The target is a bacterial DUF985 domain-containing protein.

Target sequence: MGTTAEVFRSAHRVQVLDRNVERAALTAIYFLLTEREFSRWHRVDSDEIWHYHEGDAIELLLFDDQGLRRMSLGPVERATRSTIVVPAGTWQAARSTGAYTLVGCAVGPGFEFADFSLAVDRPDIATRIADAGPDPARFI

Starting nanobody, numbered sequentially along the chain: EVQLVESGGGLVQPGRSLTLSCAASGFDIRFVILGWYRQAPGKQRELVAAIYFEEINYADSVKGRFTISRDNAKNSIYLQMNSLRPEDTALYYCAALDVALARPYWGQGTQVTVSS

Co-folded model of the target and the binder:
Amino acid sequence: MGTTAEVFRSAHRVQVLDRNVERAALTAIYFLLTEREFSRWHRVDSDEIWHYHEGDAIELLLFDDQGLRRMSLGPVERATRSTIVVPAGTWQAARSTGAYTLVGCAVGPGFEFADFSLAVDRPDIATRIADAGPDPARFI
Amino acid sequence: EVQLVESGGGLVQPGRSLTLSCAASGFDIRFVILGWYRQAPGKQRELVAAIYFEEINYADSVKGRFTISRDNAKNSIYLQMNSLRPEDTALYYCAALDVALARPYWGQGTQVTVSS
């Protein structure tokens, strides 16, 4: 297992109208991404904010109806973004570009397992990502 | 090393009960998504029940009959299966999901057979 800690789960509950479910208003984790690990292709049904904290930049890959996008999350002084939003329903994958990156991820409405999907379990999505090239396919 | 070891499977008659256990090692079960999946011959593996912090989810086909629980002191989860039916016959897997890495870990499975 990687190094992950949930640092916040809101006691406020909200109704998610388009999905007719109840969720915590906000959840947040910190995790460490090392060069030996990567975040595999997954999708969350809520908006997710990535916050850079320390280390080398992260290459964040996004995939949706518009295809593959690549973004760099890193220190402000390198003209990289230190905050990136992954909209609800967007497939995402990530790696550190060096020895390690410490990041925060916040999800609103808050994260529950029911909101989480893996590309490896979705042959249609896995095929589309693999068709985008061998590099993005590595994260399946 | 992450390990998940299921136990408690067996052959039972319809209408009877069975309890599955999953002992986890190499990680703290409080901070991951844990669940039970099952796979019948010729069918796709399906979610039966999952637990994460205070969230518990069940497949519709088992609601009211099956109960997932967690014992943090024993680093274990359980599946209480009541009112068993022949359709519940499957290989039952314990699974853990590292959410940040989007990486699942699977046990070897324990067979549950429900027949007269």

All structures and effects on binding described here are computed predictions, not laboratory measurements.

The first design makes the edits F31Y and A100G in the starting nanobody, and predicted affinity decreases sharply. In the binder's CDR3, A100 lies against target F31 and hydrogen-bonds through its backbone to target S39, while the binder's own F31, in CDR1, has no stable contact. The edited nanobody cannot be placed reliably on the target, so the contacts do not reveal which edit is responsible. The starting nanobody remains the current lead.

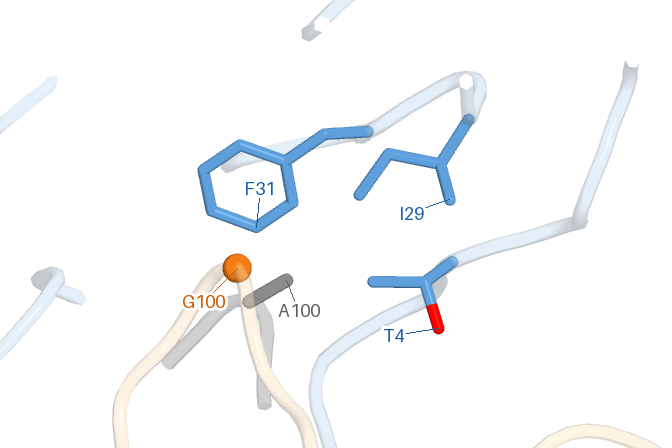
A100G beside target T4, I29 and F31, with the old side chain in gray, the new one in orange and target residues in blue. Here and below, any dashes link polar atoms that lie close in one sampled model; only those that persist from model to model count as bonds in the text.

With I33M in CDR1 and R103Y in CDR3, predicted affinity is essentially unchanged. Methionine rests against target F111 and F113, as isoleucine does. Tyrosine keeps the contact with target R40 while removing a positive charge from its vicinity. Both replacements preserve their packing partners, which may explain the neutral result, and neither is kept.

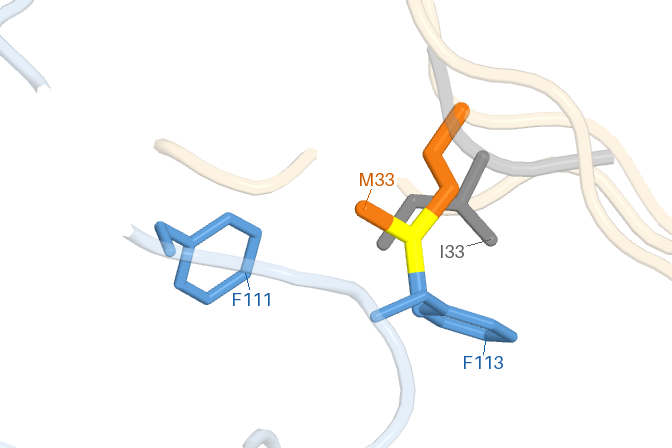
I33M beside target F111 and F113.

A design carrying V99G and P104Y, both in CDR3, is predicted to bind much more tightly. Proline touches only target L118, whereas tyrosine extends across L118, V120 and D121 and hydrogen-bonds to D121. Glycine gives up valine's packing against target F111 and F116 and merely grazes H42 and F116, while binder L101 gains a contact with target F31. The tyrosine plausibly helps by matching a ring to nonpolar side chains and a hydroxyl to an acid, although glycine may also let the loop settle differently. Both edits enter the current lead.

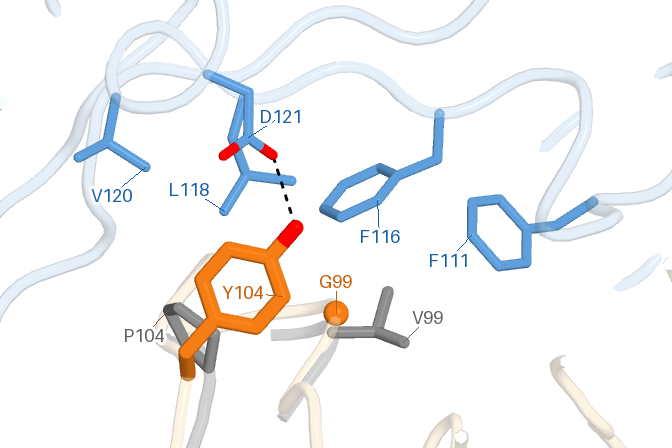
P104Y and V99G with target F111, F116, L118, V120 and D121.

When I33V and D98H are added to this lead, the modelled interface deteriorates. The shorter valine still reaches target F113 but loses F111. In CDR3, histidine retains aspartate's contact with target M1 and its hydrogen bond to the G2 backbone, and adds packing against G2 and T4. Reduced cover of the aromatic patch, the loss of aspartate or both could account for the decline.

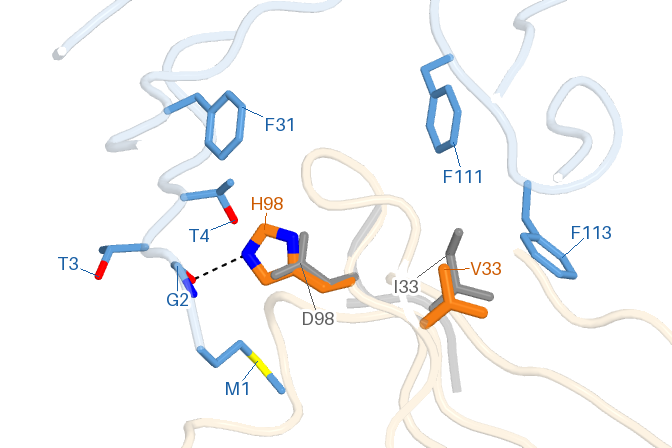
D98H and I33V with target M1, G2, T4, F111 and F113.

Pairing E55Q with D98H gives a design predicted to bind more weakly than the current lead. E55, in CDR2, sits near the like charge of target E112, but it also lies against F113 and hydrogen-bonds to the backbones of F113 and A114. Glutamine removes the repulsion yet loses the A114 bond and the F113 packing, and binder L97 also parts from F113. Glutamate's backbone bonds may be worth their electrostatic cost. However, H98 makes the same contacts as before and could contribute to both setbacks.

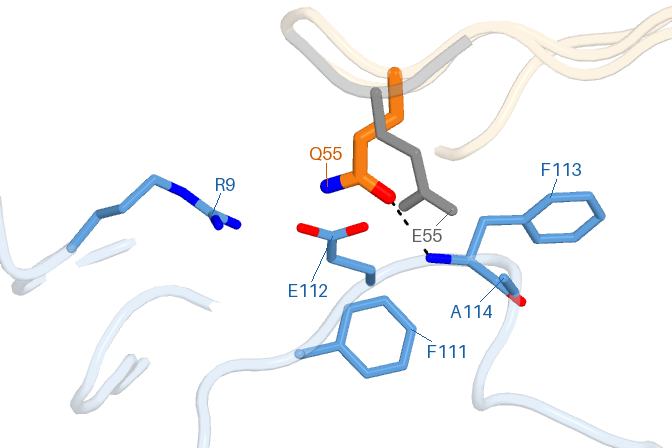
E55Q beside target E112, F113 and A114.

The edits F27I and A100I decrease predicted affinity. In CDR1, isoleucine fails to hold the contact that F27 makes with target M1. I100 keeps alanine's contacts and adds target I29, and binder Y52 gains target F113. Meanwhile, binder F53, L97 and L101 lose their respective contacts with target E6, F113 and F31. These scattered changes suggest that extra bulk at 100, or the missing ring at 27, shifts the nanobody into a poorer fit.

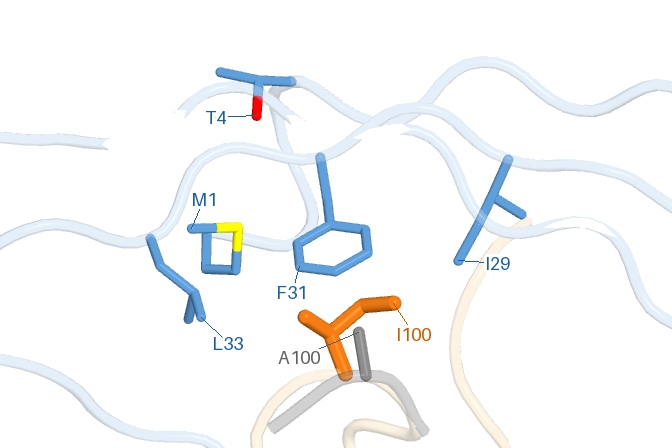
A100I among target T4, I29, F31 and L33.

With E55R and R103Q, the design is predicted to bind far worse. R55 forms a salt bridge with target E112, but it forfeits the backbone bonds to F113 and A114 and approaches the positive target residues R9 and R13. Q103 hydrogen-bonds to target R40 but loses the salt bridge that R103 makes with target E37 in the current lead. Each edit relieves one repulsion while sacrificing a favorable interaction, apparently a poor trade overall.

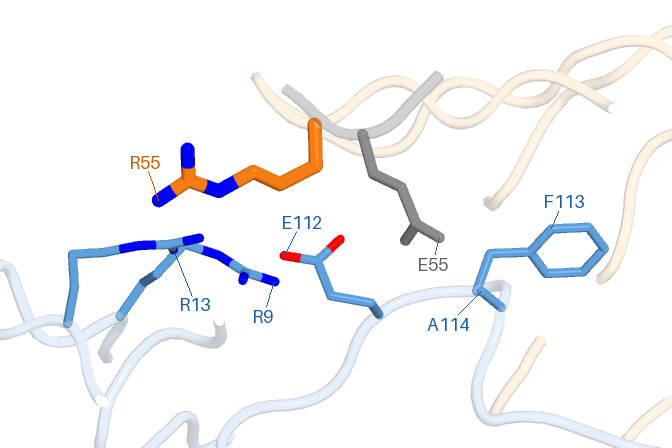
E55R with target R9, R13, E112, F113 and A114.

The next design combines F27L with L97Y, and the modelled interface deteriorates severely. In the current lead, F27 touches target M1, and L97 in CDR3 nestles among target F113, F116 and L118. A larger side chain with a polar tip may not fit that hydrophobic site. This is only an inference, since no dependable binding arrangement emerges and the ring at 27 is also removed.

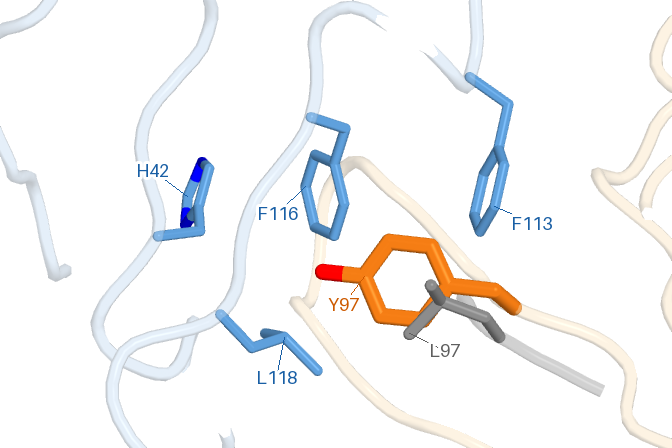
L97Y among target H42, F113, F116 and L118.

Introducing F53Y and L101R makes predicted affinity decrease steeply. In CDR2, tyrosine keeps phenylalanine's contacts with target E6 and R9 and adds a hydrogen bond to E6. Arginine retains leucine's contacts with target G2, F31 and E37 and its backbone bond to R40. It also gains a salt bridge to E37 and hydrogen bonds to target T4 and the backbones of M1, T3 and L32. These gains do not explain the outcome, though the cost of withdrawing a charged group from water might.

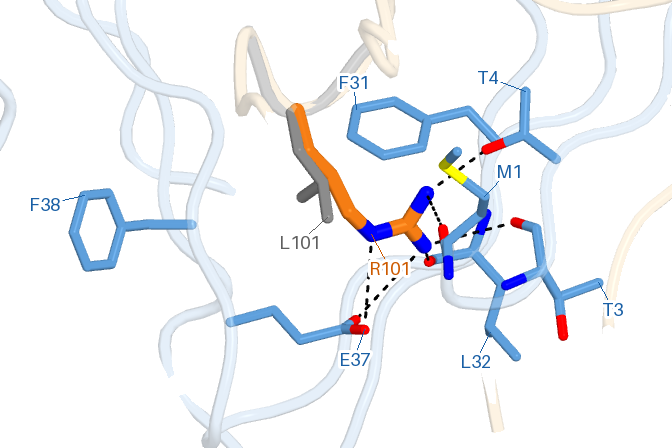
L101R with target M1, T3, T4, F31, L32 and E37.

A design with Y52I and A96H is predicted to bind much more weakly. Y52, in CDR2, leans on target F111 in the current lead, while A96, in CDR3, only brushes target M1. The variant's position on the target is uncertain. Losing an aromatic partner for F111 could be responsible, as could forcing histidine into the space of a methyl group.

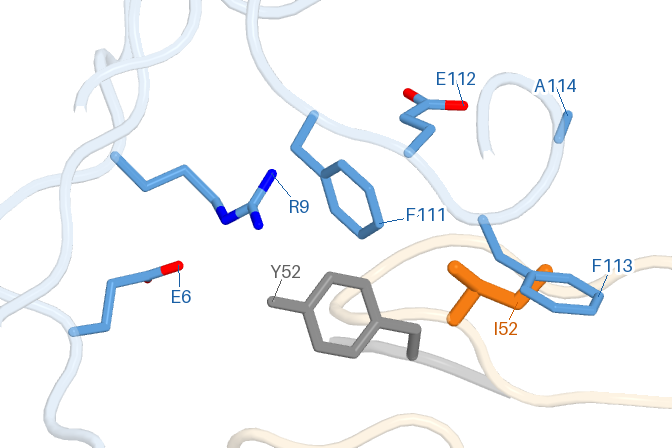
Y52I, laid onto the current lead's pose, near target E6, R9, F111 and F113.

After the CDR2 edits F53D and E55Y, the modelled interface deteriorates greatly, and no trustworthy complex is obtained. F53 ordinarily lies against target E6 and R9, so aspartate would replace a broad ring with a small acid near another acid. Tyrosine at 55 removes the carboxylate suited to bonding with the backbones of target F113 and A114. Either change could unseat the loop.

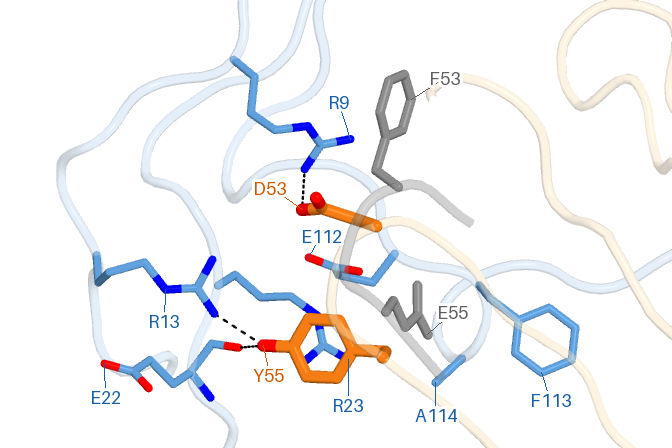
E55Y and F53D with target R9, R13, E112, F113 and A114.

Y52W together with A102Y yields a large decrease in predicted affinity. In the current lead, A102 in CDR3 fits against target R40, H42 and L118, and Y52 meets target F111. Both edits enlarge a side chain already in contact, the alanine especially. Crowding is therefore a reasonable explanation, although the variant is too poorly placed to show it.

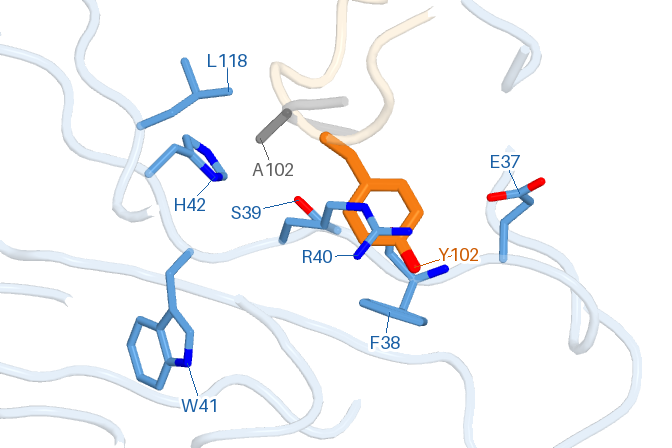
A102Y, superimposed on the current lead's pose, near target R40, W41, H42 and L118.

The design bearing A100V and Y104D is predicted to bind far worse, and it finds no well-defined orientation. Aspartate at 104 would surrender tyrosine's packing against target L118 and V120 and bring a negative charge toward D121. Valine adds a branched side chain beside target F31, where the isoleucine design also fares poorly. Both edits may contribute.

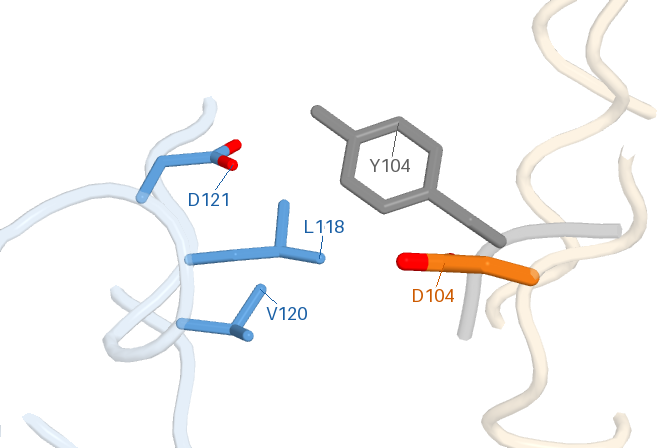
Y104D, laid onto the current lead's pose, beside target L118, V120 and D121.

With L97V and L101K, the nanobody is predicted to bind more weakly. Valine keeps target F116 but no longer reaches F113 or L118. Lysine preserves the backbone bond to target R40, forms a salt bridge with E37, hydrogen-bonds to T3 and touches L33, but loses G2 and F31. Binder Y52 also gains a hydrogen bond to target E6. The new polar interactions seem insufficient to repay the lost hydrophobic packing.

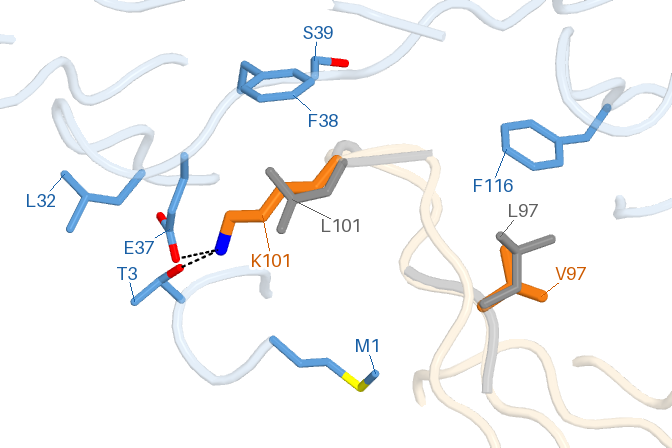
L101K and L97V with target T3, E37 and F116.

The CDR3 edits D98L and A102V cause the modelled interface to deteriorate drastically. D98 touches target M1 and hydrogen-bonds to the G2 backbone, a bond that a leucine side chain cannot make. Valine enlarges A102 where it meets target R40, H42 and L118. A lost polar anchor and crowding are both possible, but the new contacts cannot be resolved.

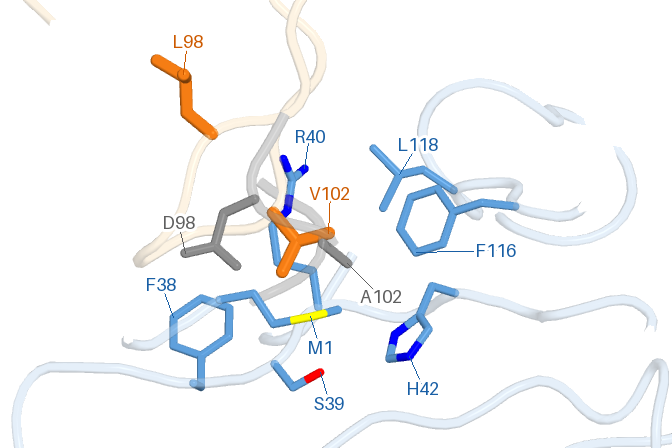
A102V and D98L with target M1, R40, H42 and L118.

Combining G99T with Y105W leaves predicted affinity about level. Threonine restores the packing against target F111 and F116 that valine provides in the starting nanobody. At the end of CDR3, tryptophan loses tyrosine's contact with target M1 and the hydrogen bond to its backbone. The effects may cancel, or both may be small. The current lead stays as it is.

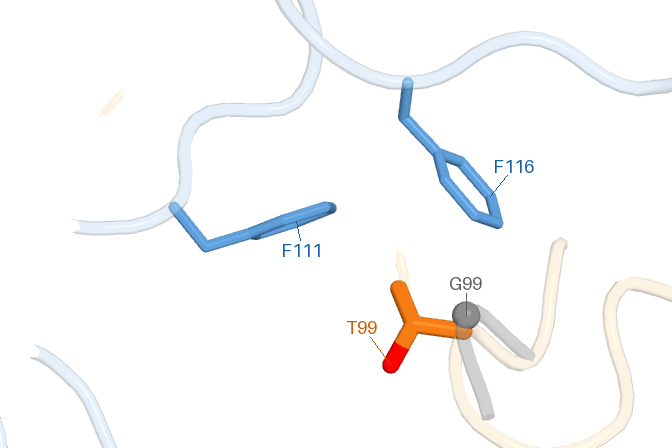
G99T beside target F111 and F116.

With F53Y and A100G, the modelled interface improves. Y53 stays against target E6 and hydrogen-bonds to its backbone, though it no longer touches R9. G100 gives up the contact with target F31 but keeps its backbone bond to S39. Elsewhere, binder I33 reaches target F116, and binder D98 gains packing with target T3 and a bond to its backbone. Glycine may let CDR3 settle closer while the hydroxyl secures CDR2, and both edits are kept. The result also casts suspicion on their earlier partners, L101R and F31Y, although the surrounding sequences differ.

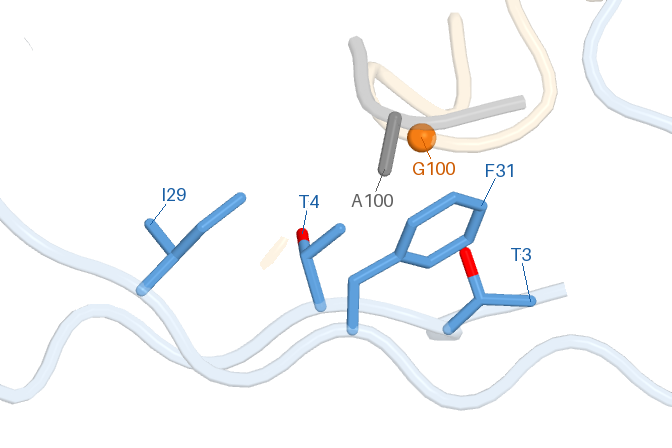
A100G beside target T3, T4, I29 and F31.

This last design is the best overall. It carries F53Y, V99G, A100G and P104Y, and is predicted to bind far better than the starting nanobody.

Final sequence: EVQLVESGGGLVQPGRSLTLSCAASGFDIRFVILGWYRQAPGKQRELVAAIYYEEINYADSVKGRFTISRDNAKNSIYLQMNSLRPEDTALYYCAALDGGLARYYWGQGTQVTVSS

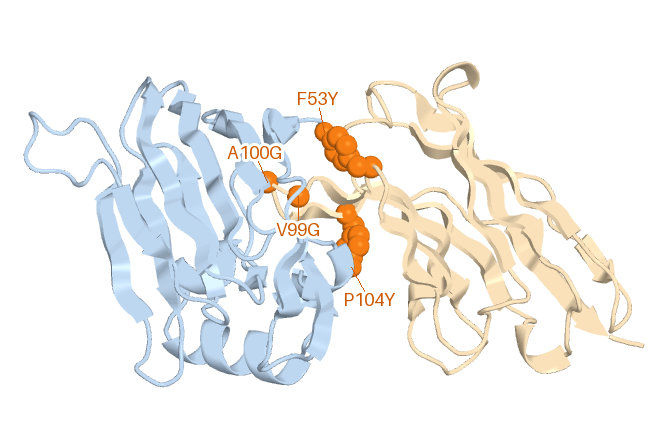
The whole final complex, with the target in pale blue, the binder in pale orange and the side chains that differ from the start as orange spheres.

The predictions favor a binder that covers the target's hydrophobic F111, F113, F116 and L118 with closely fitting side chains: isoleucine or perhaps methionine at 33, tyrosine at 52 and leucine at 97. In CDR3 they favor small residues at 99, 100 and 102 around an uncharged L101, with backbone bonds to target S39 and R40, and a tyrosine at 104 that reaches target V120 and D121. The preferred polar anchors often engage the target's backbone: binder Y53 at E6, E55 at F113 and A114, and D98 at G2 and T3. Binder F27 and Y105 cover target M1.

Because the edits come in pairs, preferences at single positions remain inferences. With that limit, the predictions argue against added bulk at 100 or 102, resizing L97, a positive charge at 101, an acid at 53 or 104, and replacing E55 or D98. On this target, they favor preserving snug packing and backbone hydrogen bonds over adding salt bridges.